Minibinder variants against a bacterial radical SAM protein

The target is a radical SAM core domain-containing protein from bacteria.

Target sequence: MSISDKIKNLLTKAETGGNLTREDIVALLKLPGDYSPALFAAADRVRKEQMGDEIFLRGIIEFSNYCERNCLYCGLRKSNDKLSRYRMTDDEIINTAQEIKNSRISTVVLQSGEDFFYSTGKICRLIEQIKNETDLIITLSIGERSASDFQSFQQAGANRYLLKHETASAELYKYIRPGCQLDKRMQCLHSLKHLGFETGTGNMAGLPGQTHEILADDLLVMKILDADMLGIGPFIAHPDTPFAGIENDDIEMTLRVLAIARLLTRNTNIPATTALATLHPQGRLLALQAGANVVMPDFTPEIYKIRYDIYPGRTDVGSAAEIISQLEKDFQSIGRTLLYSPGNRPGK

Starting binder sequence: MKTAKELKKEMKELVKNNKFTKDTLSFYAPIFITVYYTVAERNGEKEAKLVEKLLKKYKLDLDKLFSEREKNEDKIIKVLKEILNS

Here is the predicted structure of the unmutated complex.
């Protein structure tokens, strides 16, 4: 059997929902560059079949850039003394959530560093107030919490939680996130699933020391966890971190991971992350044509948005209205449409 | 909505088609068992009772399956195999 026939058989297996082995996933990650368009097209067909042509919007509020962690790549790390730290007031957060609602978006994502200032009670009151005033679907992305905290957030009205496993290699995880353990991260994801959250995980592609086998394990974690949302982005090192100067300017591997995640998980919500747009002017559109079906415009007020500096060169600047208007034009150019409904994973 | 039976079918095929080492199985098994239980419990499916019985039999805590996977490796793999063969 020729190499071309083996690749075509593998792509057909992936597209038709054949049970991909770890070796199959590694082979898909290692495809010769000439086959990348075929991989992306297969994922795009599965996205159309399973999720339709609509793109769901999620409005992000980055309400605090304080963080207790010292991740080697993240500009928000505790040890970054050059960062101007902020916390939005409760009134500012609520006003921003109202702006999201007024833009017809059904979901708010409350995102922050791991900020110990925010007790369980503070987060619960915020959730309750957002629910009372806007009735938005609430996704939390605030890092690791106890199982009892997650339960309190759910009882207060939180619907979804995004907590990326980052990497399925416990050794690499410990290296890039000093003082953190993959065990604890996975325990959090299990608790979230157990409590009934729509649970998001995900990874970074291009980490130093990351192999194709590690990436295949990332993808298998996404499948076996039965994750509802998959945040897949490129590794981008912030210049004020220990990983300063490590380059990852090729979005190809990230797009391959995203495409395989679509093929493997079929009906999950996969955002075209802003990190992809940072690496390539068309990164968002490329992701949407490789299996993504969600876009997350950043509603954080401009005075704070520029300080949520997780990596350099973030492109999601400007007013939310300007960003959405441009997104609508871009989506029409590739035959997609905005959908303002909640966009829960099918069956949720 | 996925059923416990659908999750079991997928995991059974994955384990059958891969040559997972013991270490690899002990990494994935806690993830699967937890999701399998969660889906079965929320759907009111009998498989939730099966998981509860197996965890009691092997003296395992659902909330600690992943974090204690190295300590409980053999027991966790036995639970996985009993679920997949149920």

All structures and binding outcomes here are computed rather than measured, with each candidate judged by how a model scores its interface.

The first candidate carries Y28F, in the binder's second helix. In the starting design, Tyr28 hydrogen-bonds to target Asp217 and rests against target Leu220 and Ile224. The mutation is predicted to improve binding. Phe28 gives up the hydrogen bond, but its ring stays against all three target residues and also reaches Val221. This patch is mostly nonpolar, so it may suit a plain ring better than one with a hydroxyl that is costly to strip of water. Y28F is carried forward.

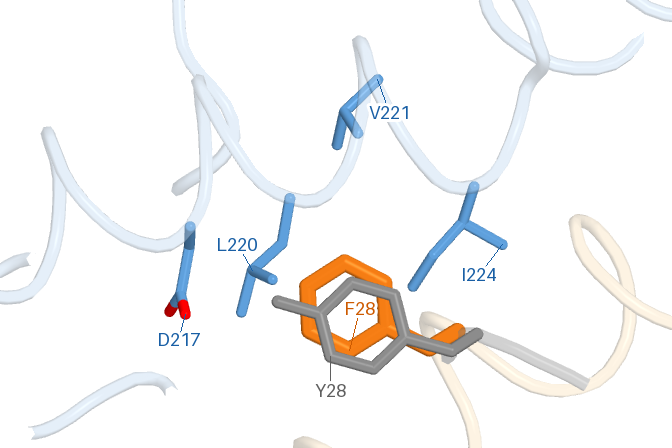
Y28F, with the old side chain in gray, the new one in orange and target Asp217, Leu220, Val221 and Ile224 in blue. Dashes in these pictures mark polar contacts in a single prediction; the text goes by what most predictions agree on, which may be fewer bonds.

T34H/V35N changes two neighbors farther along that helix. Binder Thr34 touches and hydrogen-bonds to target His190, and binder Val35 lies against target Leu225. Predicted affinity is essentially unchanged. His34 keeps contact with His190 without the hydrogen bond, while Asn35 trades nonpolar packing for a hydrogen bond to the backbone of target Ile224. The two effects could cancel, or both could be small. The Y28F variant remains the best design so far.

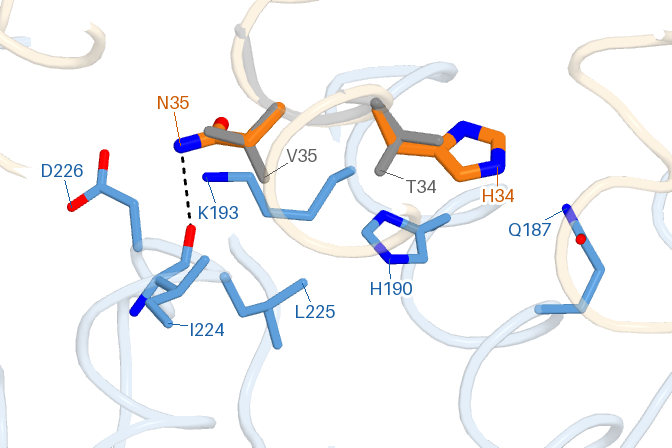
T34H/V35N beside target Gln187, His190, Lys193, Ile224, Leu225 and Asp226.

Next is E10T/F32Y. Glu10, in the binder's first helix, makes a backbone hydrogen bond with target Asn19 and a salt bridge with target Lys223, whereas binder Phe32 only grazes target Ile224. This candidate is inferior by the score and is dropped. Thr10 has little contact with either former partner, and Tyr32 is as peripheral as the phenylalanine was. Binder Leu14 also loses its contact with target Leu220. Removing the glutamate's polar interactions is a plausible cause, although the two mutations are not tested separately.

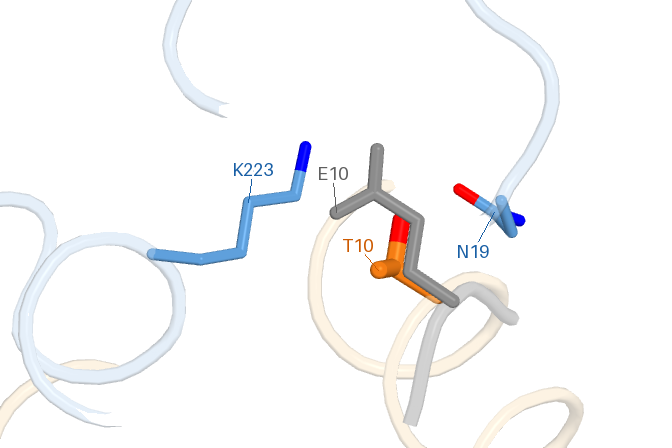
E10T with target Asn19 and Lys223.

L7R/V35N pairs a mutation in the first helix with one in the second. Binder Leu7 has no consistent contact with the target, and binder Val35 sits against target Leu225. Predicted affinity is higher than with Y28F alone. Arg7 lies against target Asp226 and forms a salt bridge with it, and Asn35 hydrogen-bonds to the backbone of Leu225. Elsewhere, binder Arg42 gains a hydrogen bond to the backbone of target His194. Since V35N brings no gain alongside T34H, the new charge pair is a reasonable explanation, but neither mutation is isolated. Both are kept, making L7R/Y28F/V35N the best design so far.

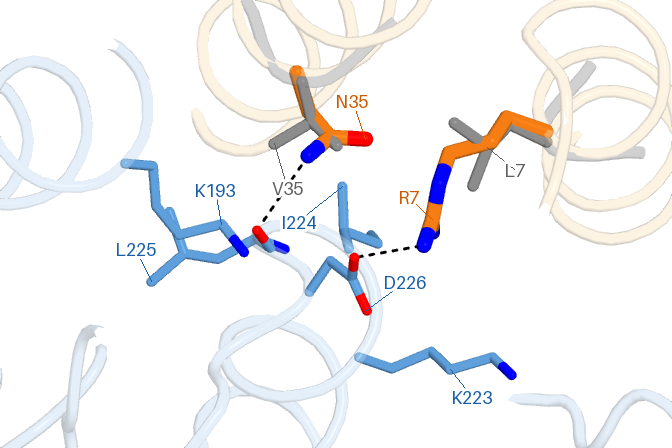
L7R/V35N near target Lys193, Lys223, Ile224, Leu225 and Asp226.

On that background, N35L replaces the binder asparagine that bonds to the backbone of target Leu225 with a nonpolar residue of similar size. The score rates the two designs about equal. Leu35 leans on target Asp226, and its side chain cannot make the hydrogen bond. That bond therefore seems dispensable, or else the new packing makes up for it. Asn35 stays.

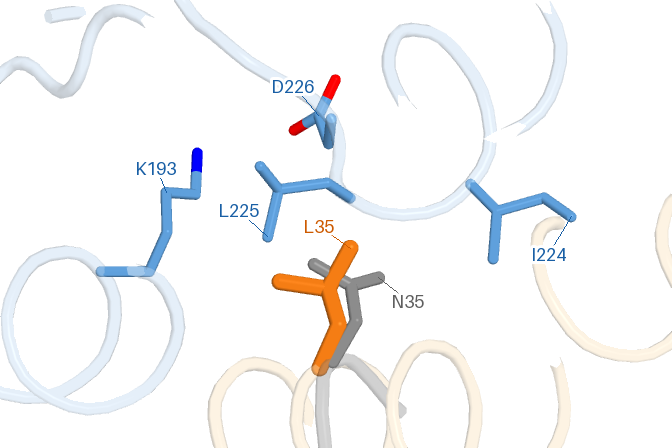
N35L with target Lys193, Ile224, Leu225 and Asp226.

F27L alters a ring in the binder's second helix that contacts target Ala168, Leu182 and Val221. Predicted binding holds about level. Leu27 retains only the Ala168 contact, but binder Ile31 now reaches Val221, and binder Asn35 adds a hydrogen bond to the backbone of target Ile224. These neighbors may compensate for the smaller side chain. The mutation is not carried forward.

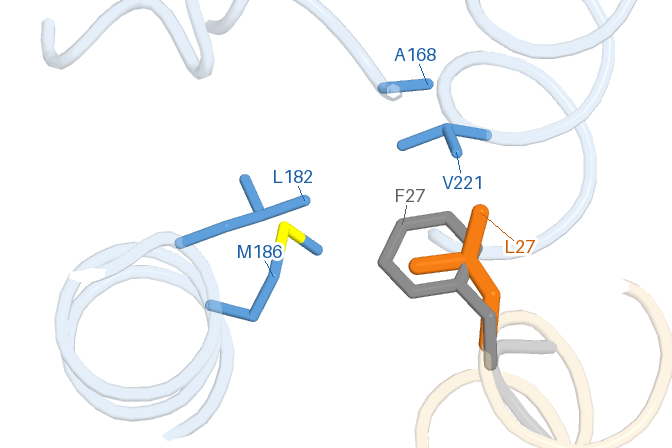
F27L among target Ala168, Leu182, Met186 and Val221.

In F28R, arginine replaces the binder ring that lies across target Asp217, Leu220, Val221 and Ile224. The mutation is predicted to impair binding severely. The model can no longer place the binder reliably, so no new contacts can be assigned. Although Asp217 offers a possible charge partner, the rest of the patch is hydrophobic, and burying a charged group there while losing the ring probably costs far more than a salt bridge could repay. Phe28 is retained.

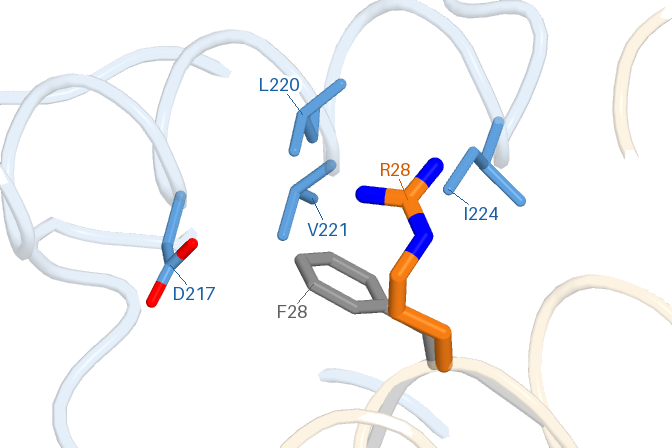
F28R laid onto the earlier design's pose, with target Asp217, Leu220, Val221 and Ile224.

N35Y puts a large aromatic residue in place of binder Asn35 and its hydrogen bond to the backbone of target Leu225. There is no appreciable change in predicted affinity. Tyr35 fits against target Lys193 and Asp226 and hydrogen-bonds to the aspartate. The site evidently has room for a ring, and one polar contact may substitute for another. The best design so far is unchanged.

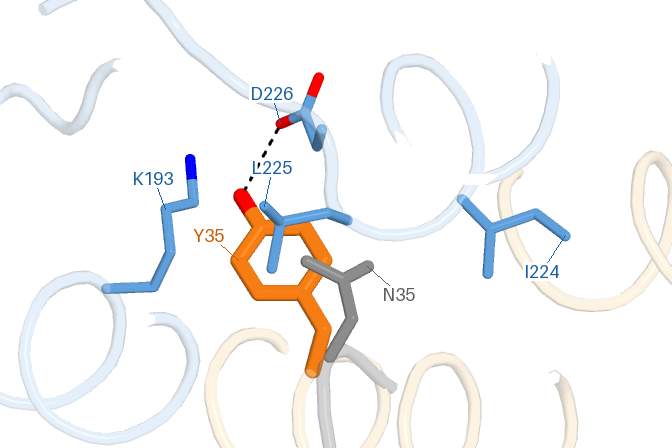
N35Y alongside target Lys193, Ile224, Leu225 and Asp226.

N35F exchanges the same binder asparagine, again bonded to the target's Leu225 backbone, for phenylalanine. Predicted affinity is lower, and the candidate is set aside. Phe35 contacts target Lys193, Leu225 and Asp226 but makes no hydrogen bond. Leucine and tyrosine are both tolerated, so neither nonpolar character nor bulk alone accounts for the result. More likely, a large ring covering these charged residues needs a polar group to offset the water it displaces.

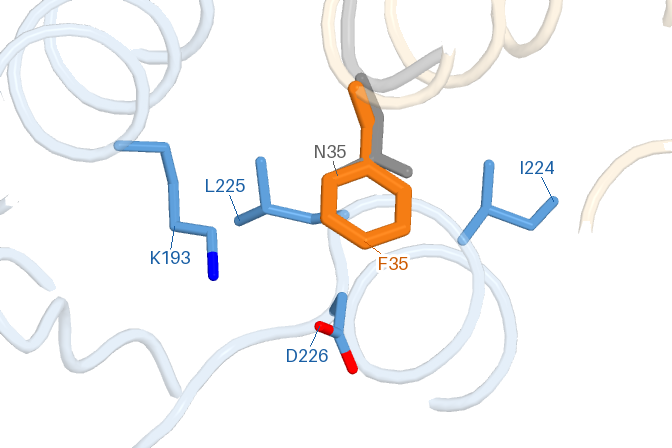
N35F next to target Lys193, Ile224, Leu225 and Asp226.

D63S falls in a binder loop, where Asp63 makes only glancing contact with target Gln187. By the score, the candidate is on a par with the best design so far. Ser63 is just as marginal, and no other contacts change, which suggests that the charge here matters little to the interface. Asp63 is left in place.

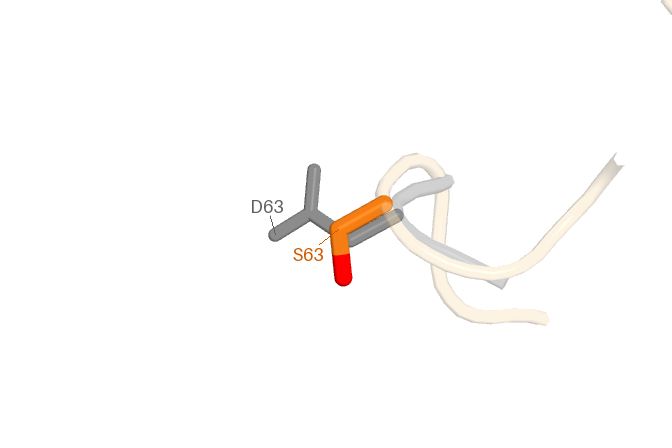
D63S, with no target residue close enough to be drawn.

E10N/E13T changes two glutamates in the binder's first helix. Both hydrogen-bond with target Asn19, Glu10 through a backbone interaction. Together the mutations are predicted to impair binding. Asn10 hardly reaches Asn19, and Thr13 touches it without a hydrogen bond. The shorter side chains probably loosen the hold on this target loop, though the share due to each is unknown. Both glutamates stay.

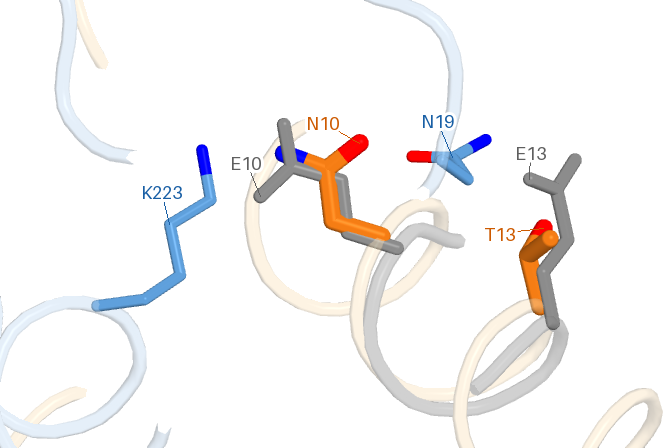
E10N/E13T with target Asn19 and Lys223.

L14H lies in the same helix, where binder Leu14 rests on target Leu220. The score places this candidate below the best design so far. His14 only brushes target Leu20 and Leu220, while binder Asn18 picks up a contact with target Arg22. A polar imidazole is likely a poor substitute for leucine against these aliphatic side chains. Leu14 is kept.

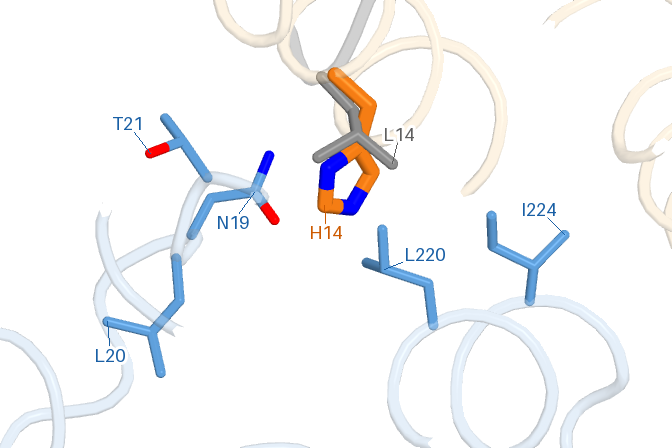
L14H near target Asn19, Leu20, Thr21, Leu220 and Ile224.

R7K swaps one basic residue for another where binder Arg7 lies against target Asp226 and pairs with its charge. The effect on predicted binding is negligible. Lys7 preserves the salt bridge without the additional packing, suggesting that positive charge within reach of the aspartate matters more than arginine's particular shape. The best design so far keeps Arg7.

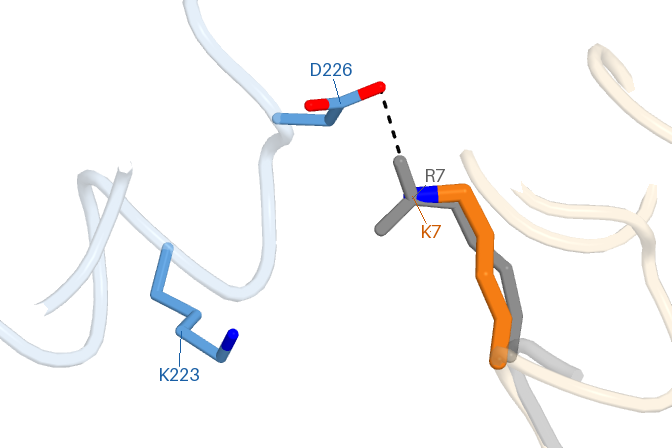
R7K with target Lys223 and Asp226.

L14F/F28W enlarges two binder residues that share a target patch. Leu14 touches target Leu220, and Phe28 covers target Asp217, Leu220, Val221 and Ile224. The pair is inferior by the score. Phe14 adds a contact with Ile224 and Trp28 keeps the same partners, but binder Met11 loses Ile224, binder Phe20 loses target Arg22, and binder Glu10 loses its bond with target Asn19. The larger rings may crowd the patch and displace their neighbors, although either mutation could be responsible. Neither is adopted.

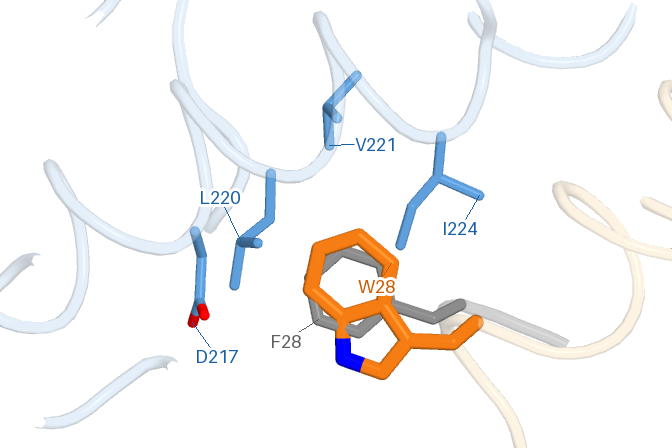
F28W with target Asp217, Leu220, Val221 and Ile224.

F27M/R42K changes two sites in the binder's second helix. Phe27 contacts target Ala168, Leu182 and Val221, and Arg42 hydrogen-bonds to the backbone of target His194. Predicted affinity comes out lower, so the pair is discarded. Met27 leaves those partners for target Asp217, and Lys42 merely skims target Gly196. Binder Tyr37 and Thr38 also lose their contacts with His194. Given that leucine is tolerated at position 27, the losses around His194 may be important, but methionine's own effect cannot be separated from them.

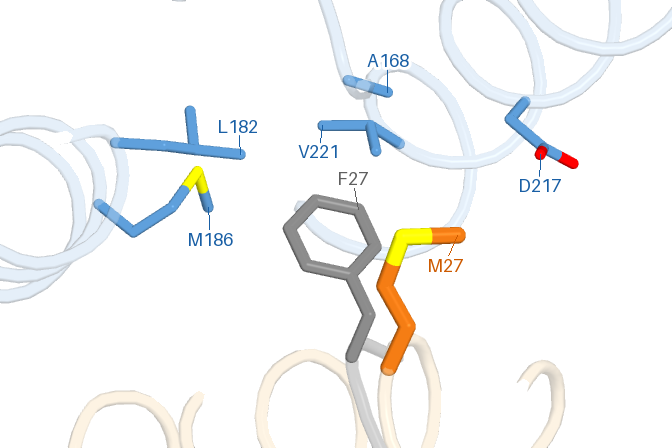
F27M among target Ala168, Leu182, Met186, Asp217 and Val221.

The best design overall is L7R/Y28F/V35N. It is far superior to the starting design by the score, and its interface is predicted with confidence.

Final binder sequence: MKTAKERKKEMKELVKNNKFTKDTLSFFAPIFITNYYTVAERNGEKEAKLVEKLLKKYKLDLDKLFSEREKNEDKIIKVLKEILNS

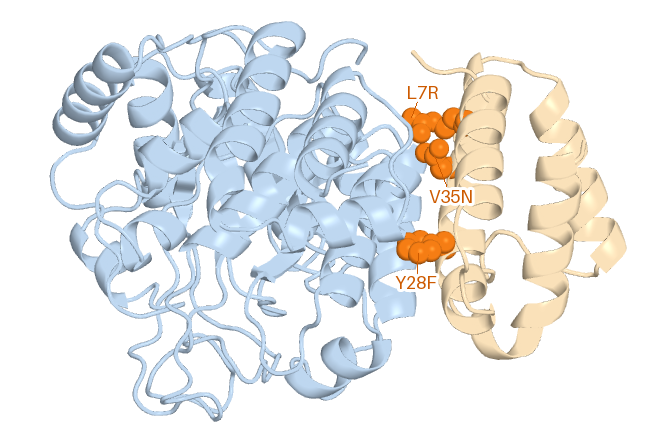
The whole final complex, with the target in pale blue, the binder in pale orange and the side chains changed by L7R/Y28F/V35N as orange spheres.

Against this target, the predictions favor a closely fitted hydrophobic center over target Leu220, Val221 and Ile224. Binder position 28 does best with phenylalanine among the residues tried, and position 14 with leucine. Binder Met11, Phe27 and Ile31 extend this surface, with leucine an acceptable alternative at 27. Binder Phe66 and Arg69 also contact the target helix around Asp183, but their contribution is untested.

Around that center, the favored designs have polar side chains long enough to reach their partners: arginine or lysine at binder position 7 for target Asp226, glutamates at 10 and 13 for target Asn19, and arginine at 42 for the backbone of target His194. These preferences rest largely on paired mutations. Binder position 35 accepts asparagine, leucine or tyrosine, and position 63 accepts aspartate or serine. The predictions argue against histidine at 14, phenylalanine at 35, shortening both glutamates, enlarging 14 and 28 together and, most strongly, placing arginine at 28 in the hydrophobic center.